Side-chain swaps in a minibinder against ribosomal protein uL22

A phenylalanine at the end of a helix marks this site on large ribosomal subunit protein uL22 from Onion yellows phytoplasma. The site also holds aliphatic side chains, a proline-bearing loop and several positive charges. The binder is a 63-residue minibinder that meets it with two helices.

Target sequence: METQNAKAIARKISIAPRKARLVVDLIRGKNIAQAQAILTFTPKVAAPVILKLLNSAVSNAVNNLKLNREQLYVKEVFVNEGLRLKRMFPRAKGSGDMIKKRTSHITLVITSSTNLQTSKEEEQSGSKN

Starting binder: GMTAEEALQIAREVRPVYLYFYADEGEEGKKEMREIMEEMKKWVEEVIAADAKAKAAAHHHHQ

Predicted starting complex, target first:
Amino acid sequence: METQNAKAIARKISIAPRKARLVVDLIRGKNIAQAQAILTFTPKVAAPVILKLLNSAVSNAVNNLKLNREQLYVKEVFVNEGLRLKRMFPRAKGSGDMIKKRTSHITLVITSSTNLQTSKEEEQSGSKN
Amino acid sequence: GMTAEEALQIAREVRPVYLYFYADEGEEGKKEMREIMEEMKKWVEEVIAADAKAKAAAHHHHQ
């Protein structure tokens, strides 16, 4: 009963959670080619971190779990707000100096659309020494 | 496999995100947004053409 998922997590990302959620909502349920296209055409957020996270998860799925790259899709993706580093201003002297360091944690899970059928080709390709 | 319908849906979903991300960017940001939207439009047209060609080949048996 083990589901073969490839999971990747990016932590302490300097992206506002609201902006990050807009992007990850677009790639949820997409296959890898669609997700890469979306991230390529979404500048600022897609350029460094989410695309690298996707590629890392794909590499894990192909190399470690031996899943078929063409059958991979984004099963789950979500954003959590990172730790708030500073709450400097209660109400007493709350004029002015606020440090706006919001971070995001992004979790990405990919899997194969044919997880129910264990591929027999993996058993027959046992000459991978 | 990406179909024409899937590519059109992606373009439709991404457009509001551009407006949100570039609302505060000014002229250089607008230019960047326009360039990216043009590249996406070209990509969608390529997918539509490839999908139509694949459907035509499947409908007409190869003669």
């Amino acid at each position: 009963m083990e589901t073969q998922n490839a999971k990747a997590i990016a932590r302490k990302i300097s992206i506002a959670p609201r902006k990050a959620r807009l992007v990850v909502d677009l790639i949820r349920g997409k296959n890898i080619a669609q997700a890469q296209a979306i991230l390529t055409f979404t500048p600022k957020v897609a350029a460094p971190v989410i695309l690298k996270l996707l590629n890392s998860a794909v590499s894990n799925a192909v190399n470690n779990l031996k899943l078929n790259r063409e059958q991979l899709y984004v099963k789950e993706v979500f954003v959590n707000e990172g730790l708030r580093l500073k709450r400097m201003f209660p109400r007493a002297k709350g004029s002015g100096d606020m440090i706006k360091k919001r971070t995001s944690h992004i979790t990405l899970v990919i899997t194969s659309s044919t997880n129910l059928q264990t591929s027999k080709e993996e058993e027959q390709s046992g000459s991978k020494n | 496999g990406m179909t024409a319908e899937e590519a059109l849906q992606i373009a439709r979903e991404v457009r509001p995100v551009y407006l949100y991300f570039y609302a505060d960017e000014g002229e250089e940001g607008k230019k960047e947004m326009r360039e990216i939207m043009e590249e996406m439009k070209k990509w969608v047209e390529e997918v539509i053409a490839a999908d139509a060609k694949a459907k035509a080949a499947a409908h007409h048996h190869h003669q």

Every structure here, and every call on whether a swap helps, harms or preserves binding, is computed rather than measured. Swaps are always in the binder, and each trial is compared with the parent, the best design so far.

1. Binder I10, in the first helix, rests against target Q34 and I38. Does the I10Y variant lose affinity for the target? Prediction: Yes, much affinity is lost, and the parent stays. No reliable bound structure emerges, so the cause is uncertain, but a tyrosine ring may be too large for this space.

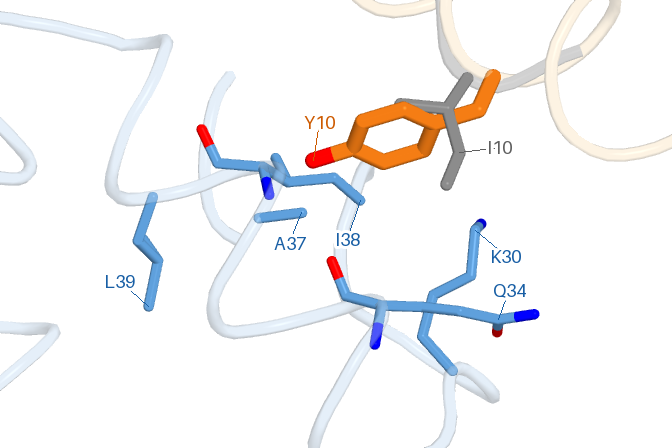
I10Y laid onto the parent's pose near target Q34, A37 and I38, with the old side chain gray, the new one orange and target residues blue. The close-ups each come from a single predicted structure, whose polar contacts are dashed; some don't hold up in repeat predictions, and the text doesn't count them.

2. Binder E13, in the first helix, forms a salt bridge with target K30. Evaluate E13F: better binder, worse binder, or equivalent? Prediction: Worse binder, so the swap is dropped. The variant cannot be placed on the target with confidence. Either the lost charge or the rigid ring could be responsible.

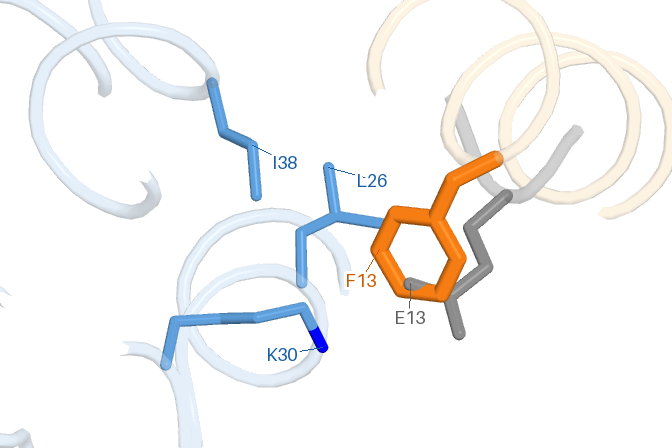
E13F beside target L26, K30 and I38.

3. Does E13I, which also removes the charge paired with target K30, weaken the interaction? Prediction: No, the interaction is essentially unaffected, and the parent stays. Binder I13 lies against target L26 and I38, while binder I10 gains target A37. Nonpolar packing can apparently stand in for the salt bridge.

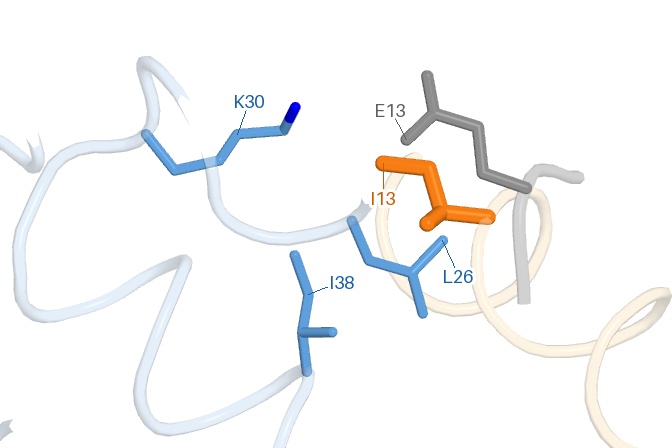
E13I beside target L26, K30 and I38.

4. Binder M2, in the opening loop, touches target A33 and Q34. In the second helix, M40 and W43 both meet target F41, and W43 also reaches target A37. What's the verdict on M2Y/M40A/W43Y? Prediction: Unfavourable, with far weaker binding, and nothing is kept. The modelled complex is too uncertain to read. Smaller side chains may leave target F41 uncovered, but no single swap can be blamed.

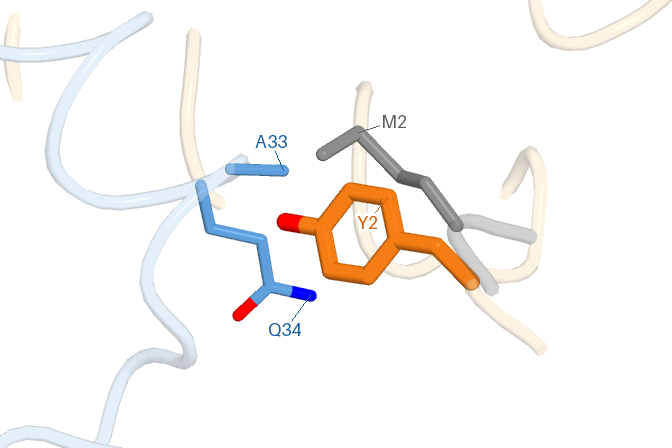
M2Y laid onto the parent's pose near target A33 and Q34.

5. In the binder's first helix, E6 hydrogen-bonds to target Q34 and Y22 touches target P43. Binder loop residue E25 pairs with target K44. Does E6D/Y22Q/E25D strengthen the binder's hold? Prediction: No, binding stays roughly where it was, and the parent stands. Both shorter acids keep their partners, Q22 makes no lasting contact, and binder Y18 lets go of target F41. The lost contacts seem dispensable here.

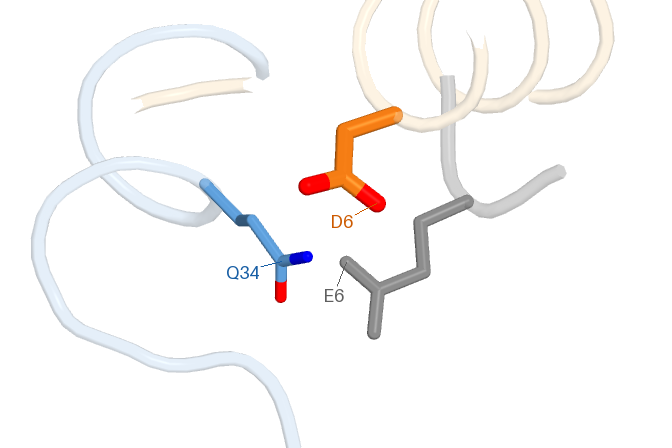
E6D beside target Q34.

6. Binder E13 and E25 pair with target K30 and K44 respectively, and F21, in the first helix, lies against target K19 and V23. Can the E13H/F21E/E25Y variant out-bind the parent? Prediction: No, it ties and is not kept. H13 touches target L26, K30 and I38 and hydrogen-bonds to the L26 backbone. E21 takes over the bridge to target K44, while Y25 only grazes the target's loop. Gains and losses may cancel.

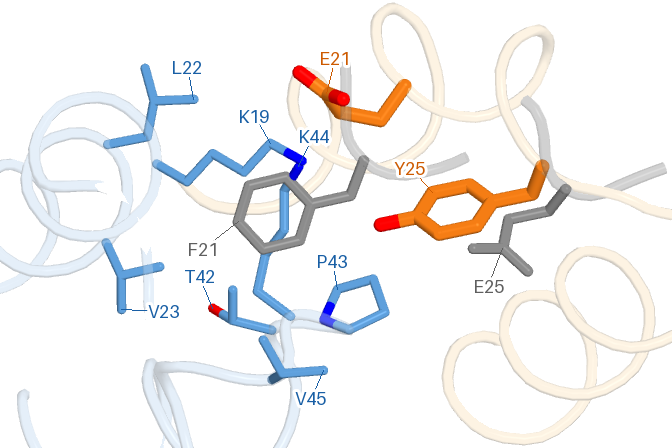
F21E/E25Y near target K19, V23, P43 and K44.

7. Binder A50, in the second helix, has no lasting contact with the target. Does the A50E variant lose affinity? Prediction: No, affinity is preserved, and the parent stays. E50 also finds no partner, which probably explains the tolerance. Elsewhere, binder E25 loses its bridge to target K44 at no evident cost.

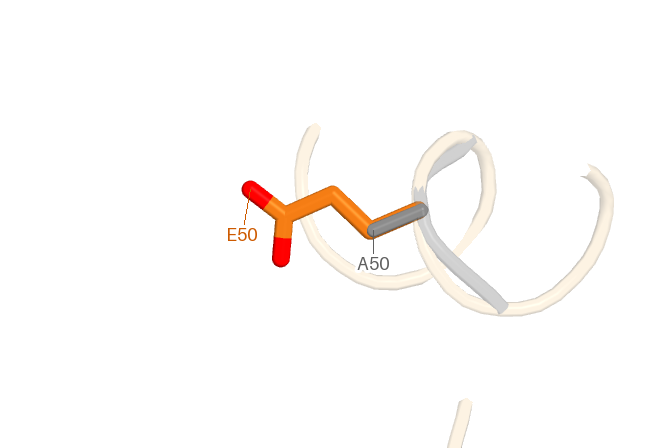
A50E with the parent laid onto the new pose, and no target residue close enough to draw.

8. Binder V14, in the first helix, sits against target I38. Evaluate V14R: better binder, worse binder, or equivalent? Prediction: A far worse binder, which is discarded. There is no trustworthy pose to inspect. A long, charged side chain probably fits badly where a small one meets a nonpolar surface.

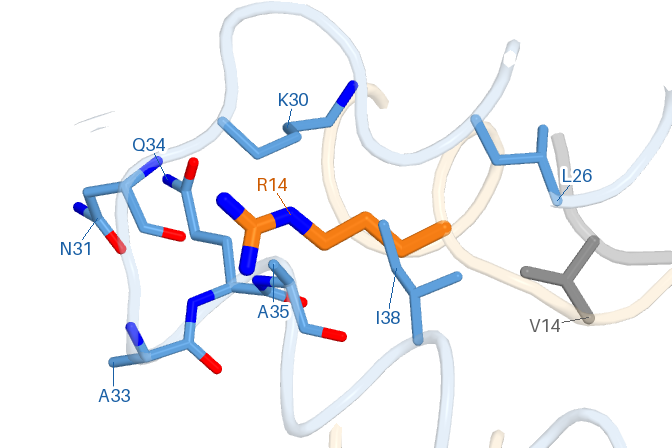
V14R laid onto the parent's pose near target L26, K30, Q34 and I38.

9. Binder M2 touches target A33 and Q34, binder F21 touches target K19 and V23, and binder I36, in the second helix, touches target F41 and P43. Does M2F/F21W/I36M weaken the interaction? Prediction: No, the interaction tightens, and this variant becomes the parent. F2 adds target A37, and M36 adds target T42 and K44. W21 spreads across target I15, K19, V23, P43, V45 and A46, with a backbone hydrogen bond to K19. Binder E25 switches from target K44 to K19. Broader packing is the likely benefit, though the swaps' contributions cannot be separated.

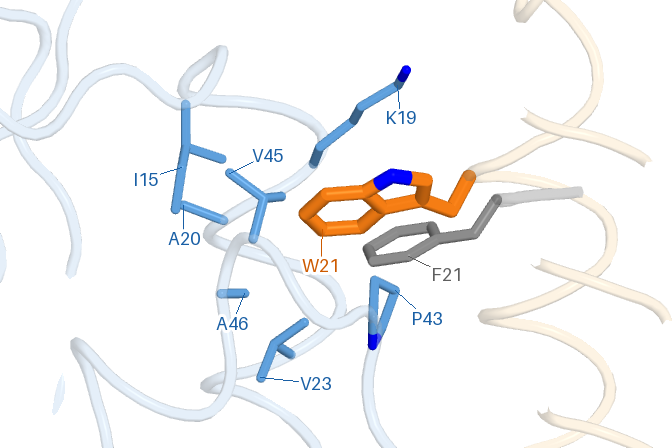
F21W among target I15, K19, V23, P43, V45 and A46.

10. In the new parent, binder E13 still pairs with target K30. What's the verdict on E13Y? Prediction: Unfavourable, with weaker binding, so E13 stays. Y13 makes the same contacts as histidine in trial 6, but binder F2 loses target Q34, and binder V17 and Y20 lose target L22. Taken with E13F, this suggests that a six-membered ring here disturbs the binder's seating.

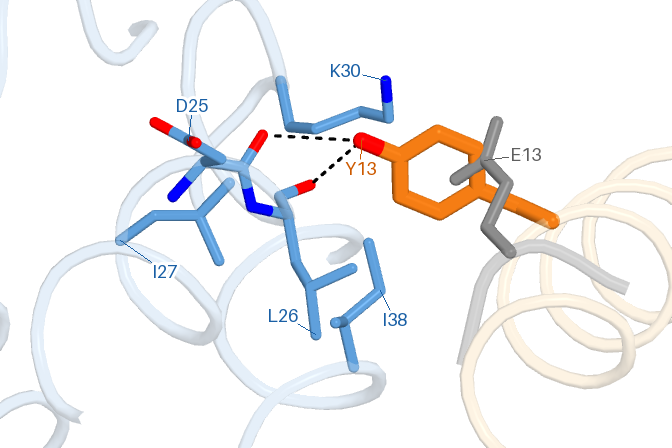
E13Y beside target L26, K30 and I38.

11. Binder F2 covers target A33, Q34 and A37. In the first helix, V17 meets target L22 and L26, and Y22 meets target P43. Does F2V/V17F/Y22I strengthen the binder's hold? Prediction: No, binding gets weaker, and the swaps are dropped. F17 adds target T42, P43 and K44, but V2 keeps only target A33, I22 makes no stable contact, and binder W21 loses its hydrogen bond. Lost packing or crowding by the new ring could each contribute.

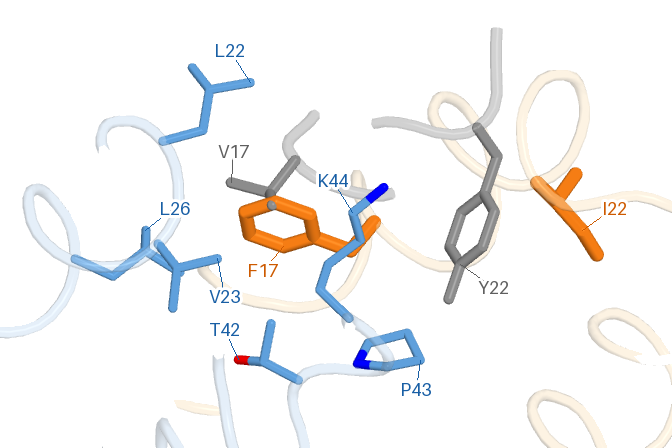
V17F/Y22I near target L22, L26, T42, P43 and K44.

12. Binder E13 and E25 pair with target K30 and K19 respectively, while E39, in the second helix, just brushes target F41. Can the E13I/E25W/E39L variant out-bind the parent? Prediction: No, it falls short and is set aside. I13 meets target L26 and I38, W25 meets target P43, and L39 remains marginal. Binder W21 again loses its hydrogen bond. Removing three acids may be costly against a lysine-rich site. E13I alone is neutral in the earlier parent, which hints at the other swaps or the combination.

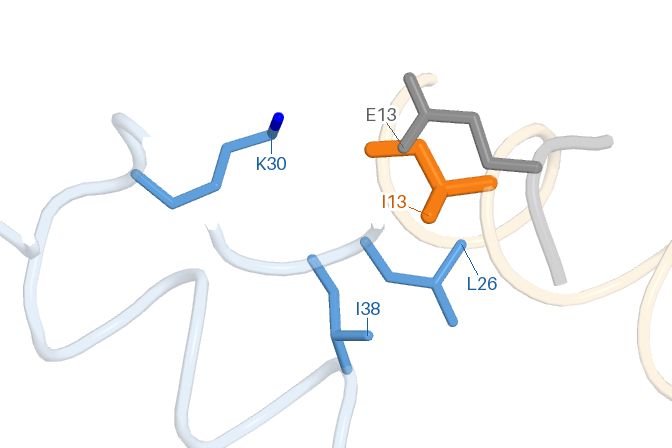
E13I, one of the three swaps, beside target L26, K30 and I38.

13. Binder Y18, in the first helix, leans on target F41 and hydrogen-bonds to its backbone. Does the Y18R variant lose affinity? Prediction: No, affinity is preserved, and the parent stays. R18 hardly reaches target F41, while binder V14 picks up target I38. As in trial 5, the tyrosine's contacts appear to add little.

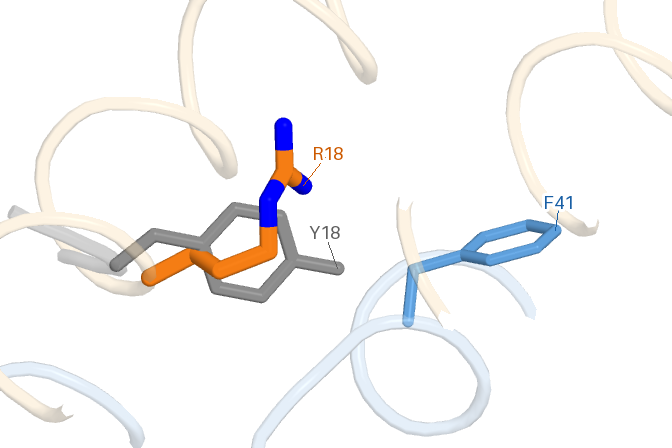
Y18R beside target F41.

14. Binder W21 spans the target surface from I15, K19 and V23 to P43, V45 and A46. Evaluate W21Q: better binder, worse binder, or equivalent? Prediction: Worse binder, so W21 stays. Q21 hydrogen-bonds to target K44 and the P43 backbone but gives up the broad packing. These polar bonds apparently cannot replace the nonpolar surface that the indole ring covers.

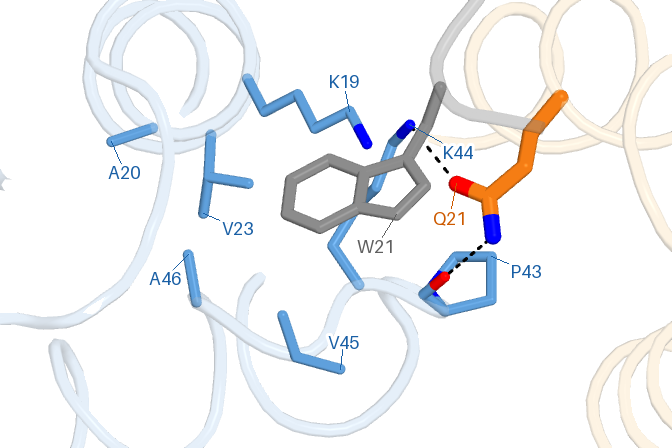
W21Q among target K19, V23, P43, K44 and V45.

15. Does Y18L, which removes the ring and hydroxyl that engage target F41, weaken the interaction? Prediction: No, the interaction tightens, and the swap joins the parent. L18 settles against target P43 instead. Since arginine only ties with tyrosine, the gain plausibly comes from fitting a compact nonpolar side chain against the proline, with no polar group to strip of water.

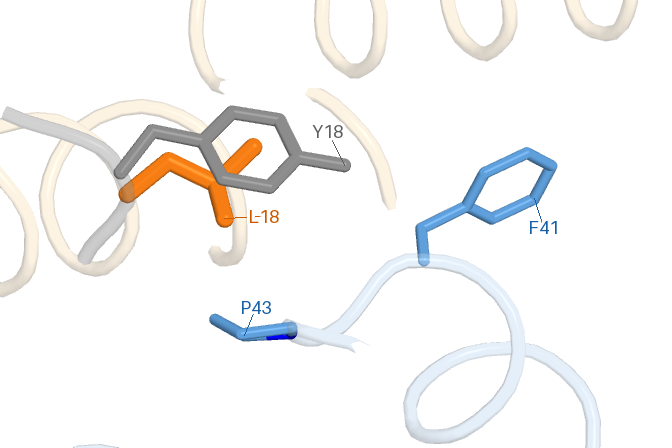
Y18L beside target F41 and P43.

16. Binder Y20, in the first helix, rests on target L22. What's the verdict on Y20E? Prediction: Favourable, as binding improves, and the swap is kept. E20 still touches target L22 and adds a salt bridge with target R18. Glutamate probably suits this spot because its carbon stem can pack while its tip meets a positive charge.

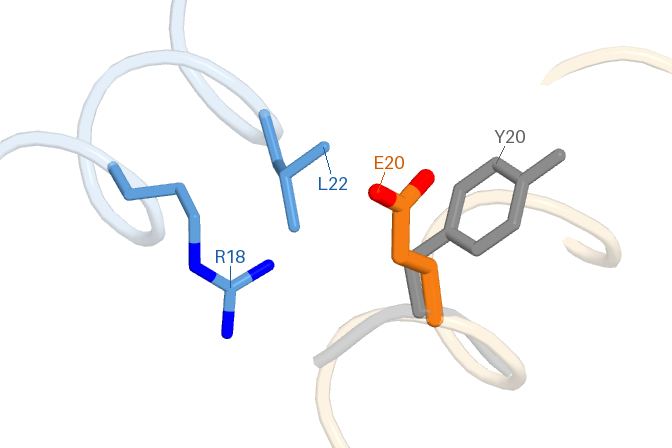
Y20E beside target R18 and L22.

The best design overall carries M2F/Y18L/Y20E/F21W/I36M and is predicted to bind far better than the start, with a confidently modelled interface.

Final binder: GFTAEEALQIAREVRPVLLEWYADEGEEGKKEMREMMEEMKKWVEEVIAADAKAKAAAHHHHQ

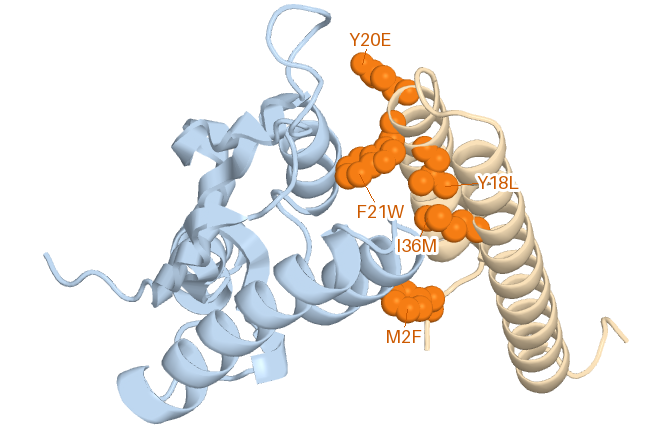
The final complex, with the target pale blue, the binder pale orange and side chains that differ from the start as orange spheres.

The predictions favour a closely fitted nonpolar face bordered by acids. On the binder's first helix, that means modest aliphatic side chains at 10, 14 and 17, facing target I38, F41, L22 and L26. Leucine at 18 suits target P43, and tryptophan at 21 spans the gap from target K19 and V23 to the P43 loop. Binder F2 covers target A33, Q34 and A37, while binder M36, M40 and W43 gather around target F41, although these four positions and position 17 are only tested in combinations.

At the border, the predictions favour glutamate at binder position 20, opposite target R18. Binder D24 and E25 pair with target K19 in the final model, and position 13 accepts either glutamate or isoleucine. The changes to avoid, by prediction, are tyrosine at 10, arginine at 14, phenylalanine or tyrosine at 13, and glutamine in place of W21. Less certainly, the predictions also disfavour shrinking the side chains around target F41 or removing several acids at once.